The target was a bacterial VOC domain-containing protein, possibly a single domain of it. Its site lay mostly across beta strands, with adjoining loops, and mixed hydrophobic side chains with glutamates.

Target sequence: MTNRKYEYVASCNGHFEIALRVENFQEVDKTYQKLIDFGATSILEPTTEPWGQRTCYISDPEGNLVEIGSFNKD

The starting binder was a 115-residue nanobody, numbered here sequentially rather than by an antibody scheme: QVQLVESGGALVQPGGSLRLSCAASGFKYVLPLVRWYRQAPGKEREWVAGMVAVTGYISYEDSVKGRFTISRDDARNTVYLQMNSLKPEDTAVYYCNVPLGRQYWGQGTQVTVSS

Modelled complex:
């Protein structure tokens, strides 16, 4: 059985901001692609940052910001 | 139209302090991810500090830890780099960077640390 943990962090400045922590780098890319396929708008394609985190950002149809990230390569 | 403008660079003596600003315009949201880079004469551009928007995670390059502090003011859509205990090796053009599909860079601001 595969278990995933998603973390939600909201800050309200007229829109919701949501953070999803996924298991590894591959899950960042997969989650990004699934959300794009479901109609989300890309803000930042998956990128591995200089500090070792893989991140991406998308916008849902209402304009809410979603940050997706992981520190685990594997 | 996305635009980043750095400011605050100056000539300062060793041990001094400066605060750099990166003002952003044309973004639909608060800055999603901001990085500071610097480029010294004859060297490649190097990463200095980074901050993500939602979780607020912050990271620094080892040589600036404890001396530099990144922060943000969402109301002004501005990111800051507070630089304390400046050394001659901190002399560089400092750039802020926001990756939005493509890399967006400001024009840079010159910091010179010299007696």

All structures and outcomes below were computed predictions, untested by experiment.

At the start, the binder's CDR1 reached target Ile43, Glu49, Trp51 and Tyr57, while CDR2 gathered around target Glu67 and Trp51. CDR3 lay against target Ile43 and Leu44, and framework Trp47 against target Pro50 and Trp51. Each design was built from, and compared with, the best so far, called the reference. All replacements were in the binder.

The first design changed valine 54 to arginine, serine 59 to isoleucine and proline 99 to valine, which greatly decreased predicted affinity. Binder Val54 had nestled among target Glu17, Ile18, Ala19, Leu65 and Glu67, while binder Ser59 met target Trp51 and Pro99 met target Leu44. No reliable pose emerged. Arginine may have been too large for valine's niche, but any of the three could have been responsible.

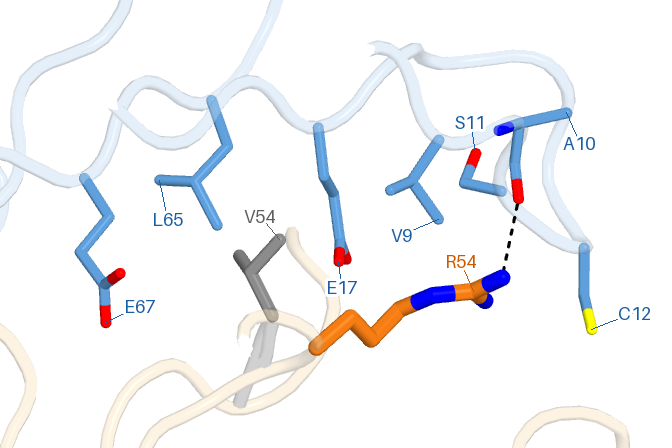
Valine 54 to arginine, with the old side chain gray, the new one orange, and target residues including Glu17, Leu65 and Glu67 blue. The close-ups each come from a single predicted structure, whose polar contacts are dashed; only those that persist from model to model count as bonds in the text.

Changing glycine 101 to serine left the modelled hold about as it was. This CDR3 position lost its backbone hydrogen bond to target Ile43, and binder Leu100 lost its packing there, suggesting that neither contact was essential.

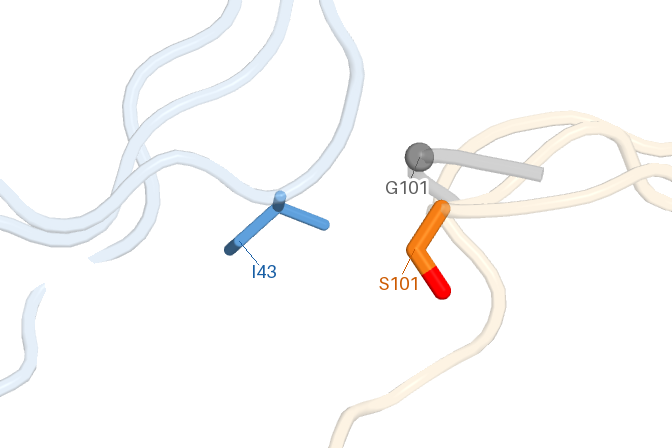
Glycine 101 to serine, beside target Ile43.

Applied together, valine 52 to histidine, serine 59 to glycine and proline 99 to glycine were predicted to disfavor binding. The original residues had rested on target Glu67, Trp51 and Leu44, respectively. Glycines remove packing surface and loosen a backbone, but the new pose was too uncertain to reveal a cause.

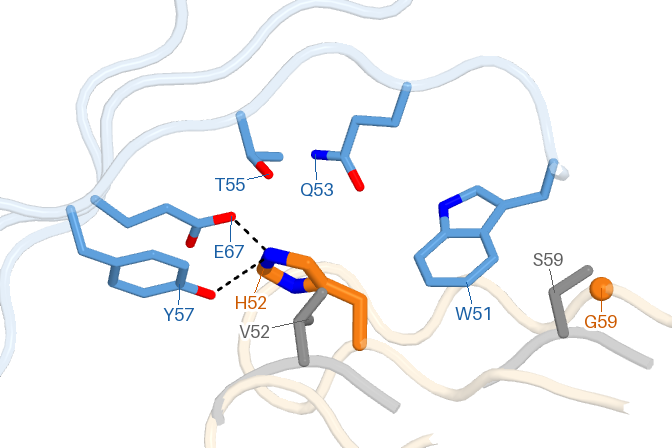
Valine 52 to histidine and serine 59 to glycine, with target Trp51, Gln53 and Glu67.

The computed effect of valine 52 to threonine alone was favorable, and this design became the reference. Valine had leaned on target Glu67; threonine lightly brushed target Trp51, Gln53, Tyr57 and Glu67. Next door in CDR2, Ala53 gained packing and a backbone hydrogen bond with target Tyr57, while binder Pro32 reached target Ile43. Exchanging a methyl for a hydroxyl probably suited these partly polar surroundings and let the loop settle without added bulk.

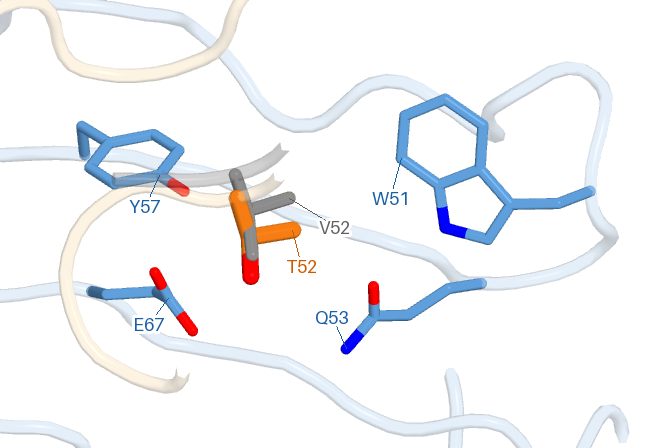
Valine 52 to threonine, among target Trp51, Gln53, Tyr57 and Glu67.

Within CDR1, the valine 30 to serine replacement did not appreciably alter predicted affinity and was not kept. Valine had only grazed target Glu17, and serine found no lasting partner, so little seemed at stake.

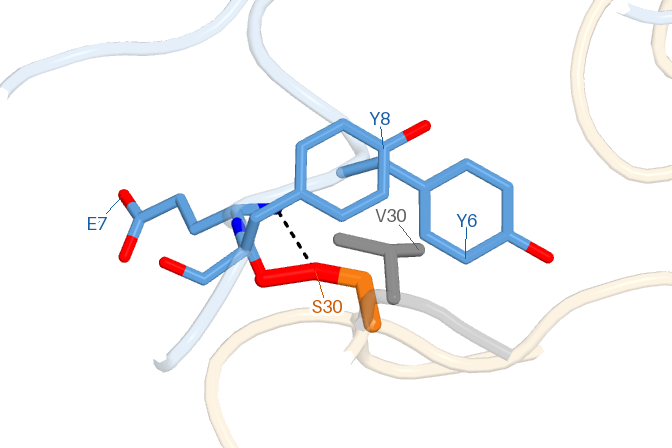
Valine 30 to serine, with the old binder overlaid on the new pose near target Tyr6, Glu7 and Tyr8.

Changing glycine 56 to arginine and arginine 102 to glycine left the modelled hold tighter, and both were carried forward. Neither position, in CDR2 and CDR3 respectively, touched the target consistently before or after, so the contacts did not explain the gain.

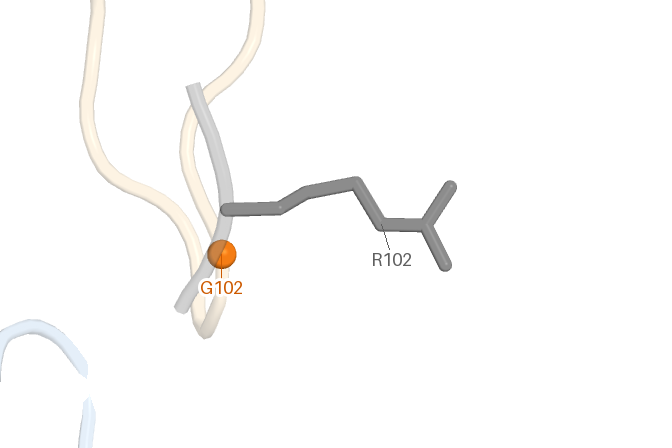
Arginine 102 to glycine, with no target residue near enough to draw.

Together, leucine 33 to serine, tyrosine 57 to glycine and serine 59 to asparagine were predicted to favor binding, and all three entered the reference. Binder Leu33 had lain against target Glu49, Trp51 and Tyr57; serine instead hydrogen-bonded to that glutamate. Binder position 57 gave up target Trp51 and Phe71, while Asn59 stayed against the tryptophan. Elsewhere, binder Arg35 gained packing on target Pro50 and Trp51, Pro32 traded target Ile43 for Leu44, and Val54 lost a contact with target Val9. Removing bulk may have improved the fit, though no single replacement could be credited.

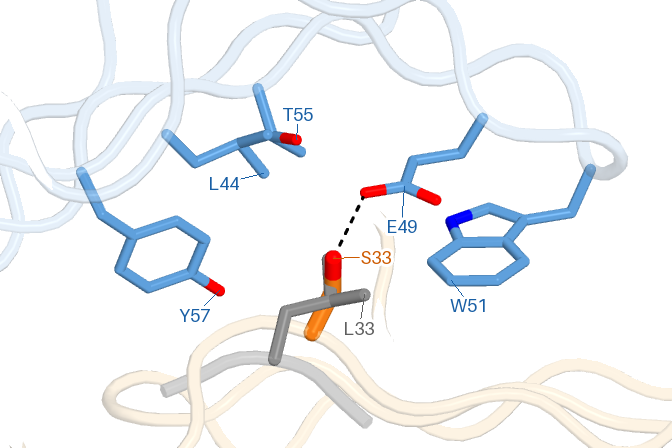
Leucine 33 to serine, with target Leu44, Glu49, Trp51 and Tyr57.

The expected effect of glycine 101 to leucine was neutral, and the reference stood. By now this position had no regular contact with the target, and leucine made none. Binder Pro32 regained target Ile43, while binder Asp74 approached the like-charged target Glu17, possibly offsetting it.

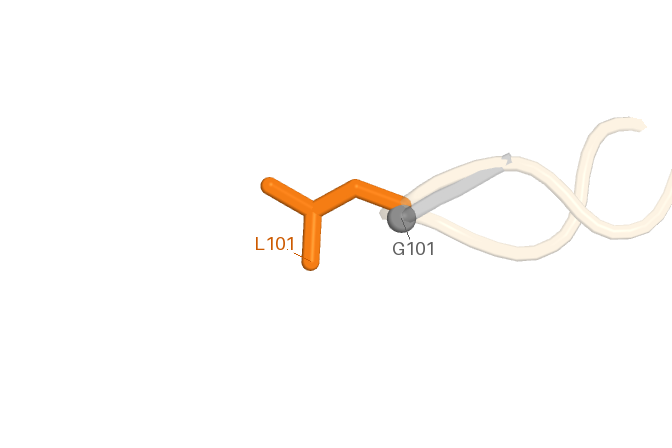
Glycine 101 to leucine, with no target residue within drawing range.

Within CDR2, changing methionine 51 to phenylalanine and threonine 52 to tyrosine sharply decreased predicted affinity. Position 51 only skimmed target Trp51 either way. The tyrosine pressed against target Glu49, Trp51, Gln53 and Glu67, and binder Pro32 gained a backbone hydrogen bond to target Tyr57, but binder Ala53 lost its own to target Glu67. The large ring may have wedged the loop out of place, although phenylalanine could also have contributed.

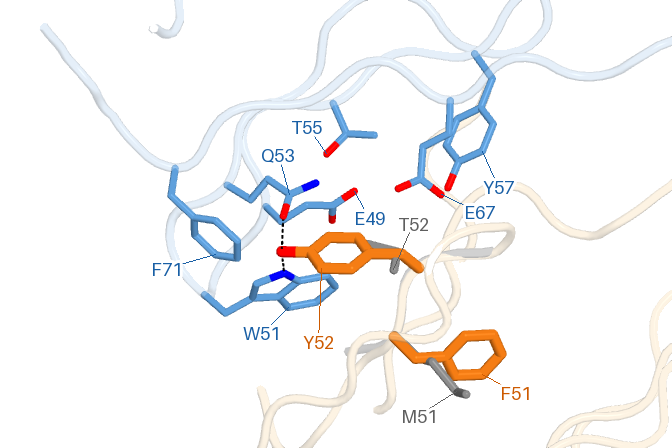
Threonine 52 to tyrosine and methionine 51 to phenylalanine, with target Glu49, Trp51, Gln53 and Glu67.

The combination of glycine 50 to lysine, threonine 55 to isoleucine and leucine 100 to valine left the modelled hold far looser, with no dependable pose. Binder Thr55 had hydrogen-bonded to target Glu67 through both backbone and side chain, and isoleucine lacks the necessary hydroxyl. Lysine might also have crowded target Trp51, and valine might have fallen short of target Ile43.

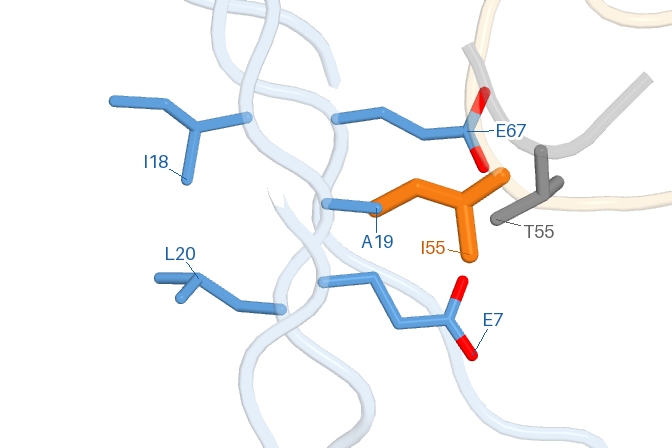
Threonine 55 to isoleucine, overlaid on the earlier pose near target Glu7, Ala19 and Glu67.

Applied to the current reference, valine 30 to serine was computed to be binding-neutral and was set aside. A faint contact with target Leu65 became faint contacts with target Ile43 and Leu65, consistent with a peripheral position.

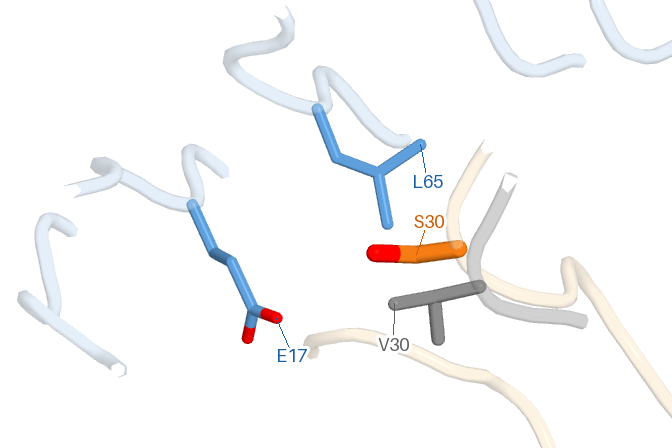
Valine 30 to serine, near target Glu17 and Leu65.

The predicted effect of returning asparagine 59 to serine was neutral, so asparagine stayed. Both rested on target Trp51, which binder Ser33 now also reached. The earlier three-part gain therefore probably owed more to binder position 33 or 57.

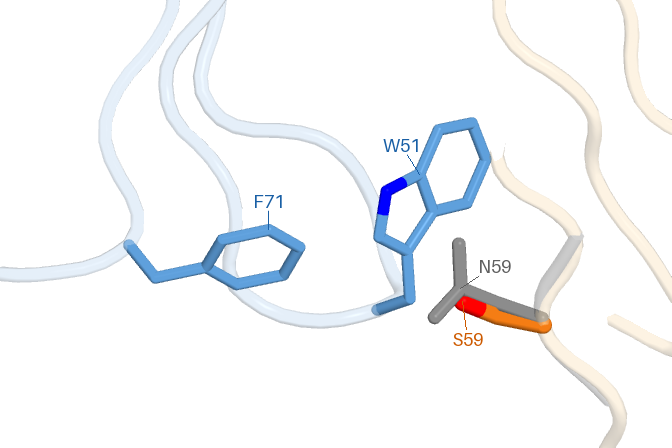
Asparagine 59 to serine, with target Trp51 and Phe71.

Changing serine 33 to arginine and asparagine 59 to glycine greatly decreased computed affinity. Arginine formed a salt bridge with target Glu49 and contacted target Trp51 and Tyr57, while glycine scarcely reached the tryptophan. The pose moved, and despite new contacts elsewhere, binder Pro32, Arg35 and Val54 lost their packing on target Leu44, Trp51 and Glu17, respectively. The complementary charge apparently could not repay the added bulk, the loss at position 59, or both.

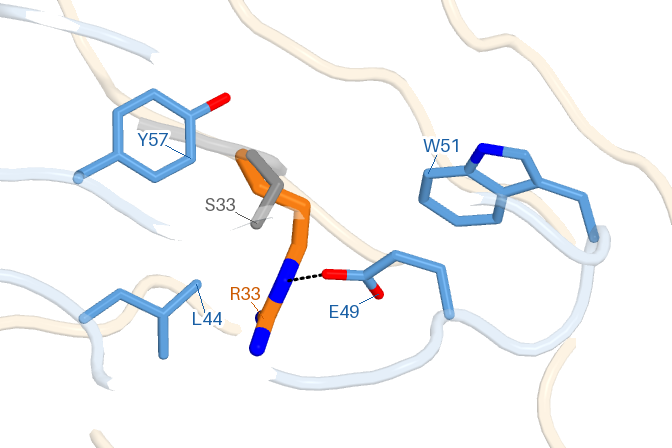
Serine 33 to arginine, with the old binder overlaid on the new pose beside target Leu44, Glu49, Trp51 and Tyr57.

Changing valine 30 to proline and arginine 35 to asparagine left the expected hold much as it was, and neither was retained. Asparagine kept target Pro50 but lost target Trp51 and the salt bridge to target Glu49. Proline settled on target Leu65, binder Phe27 and Pro32 gained target Ile43, and binder Tyr29 gained target Thr41. This extra CDR1 packing may have balanced the losses.

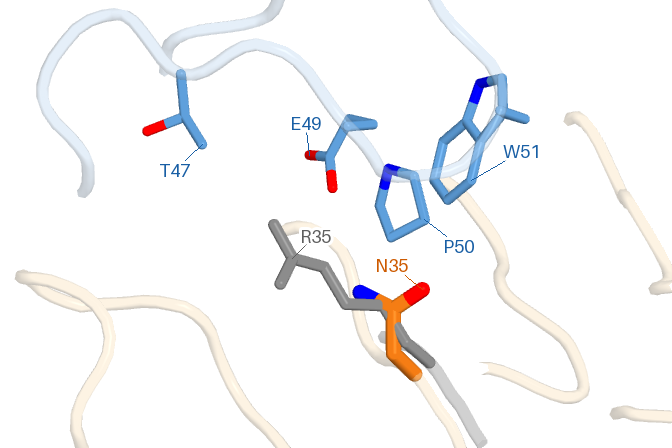
Arginine 35 to asparagine, with target Thr47, Glu49, Pro50 and Trp51.

On its own, serine 33 to glycine was predicted to disfavor binding. The hydrogen bond to target Glu49 disappeared, leaving a glancing contact with target Tyr57, and the binder repositioned. This suggested that serine offered a useful hydroxyl as well as small size.

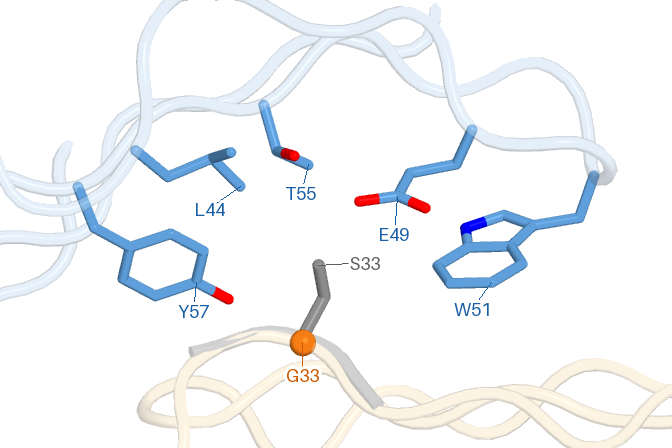
Serine 33 to glycine, with target Glu49, Trp51 and Tyr57.

The modelled effect of valine 34 to serine with threonine 55 to serine was neutral, leaving the reference unchanged. Position 34 remained marginal to target Trp51. Binder Ser55 lost threonine's packing on target Glu67 but preserved both hydrogen bonds, implying that the hydroxyl mattered more than the methyl.

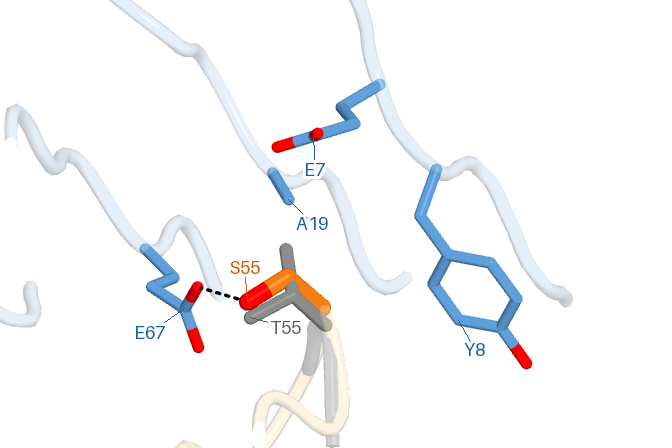
Threonine 55 to serine, near target Glu7, Ala19 and Glu67.

The best design overall combined leucine 33 to serine, valine 52 to threonine, glycine 56 to arginine, tyrosine 57 to glycine, serine 59 to asparagine and arginine 102 to glycine. It was predicted to bind far better than the starting nanobody, with a confidently modelled interface.

Final sequence: QVQLVESGGALVQPGGSLRLSCAASGFKYVLPSVRWYRQAPGKEREWVAGMTAVTRGINYEDSVKGRFTISRDDARNTVYLQMNSLKPEDTAVYYCNVPLGGQYWGQGTQVTVSS

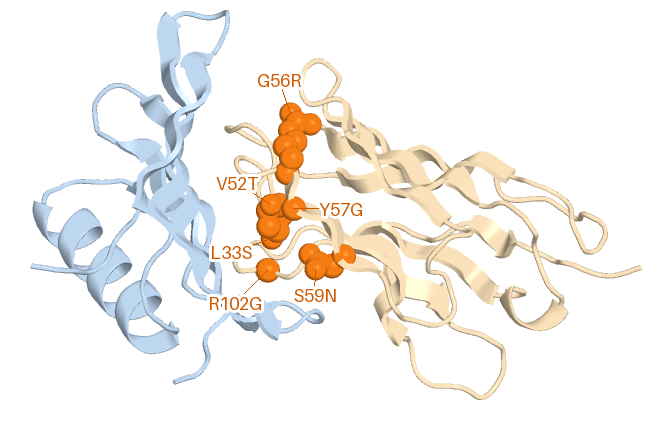
The final complex, with the target pale blue, the binder pale orange and side chains differing from the start as orange spheres.

The predictions favored small hydroxyl-bearing side chains facing the target's glutamates: serine at binder position 33 for Glu49, threonine or serine at 55 for Glu67, and threonine nearby at 52. The backbone of binder residues 53 to 55 also held target Glu67, with Val54 seated against target Ile18, Ala19 and Leu65. Binder Arg35, Trp47 and either Asn59 or Ser59 covered the target's Pro50 and Trp51 loop, although the arginine was dispensable alongside proline 30. Binder Tyr29, Pro32, Pro99 and Leu100 supplied hydrophobic packing around target Ile43 and Leu44, but none was varied alone. Binder Arg56 with Gly102 helped without evident contact, and positions 30 and 101 tolerated the replacements tried.

The predictions argued against removing the hydroxyl at binder position 33. Less certainly, since these replacements came in combinations, they also disfavored bulky residues at 33, 50, 52 and 54, isoleucine at 55, glycine at 59 and the loss of proline 99.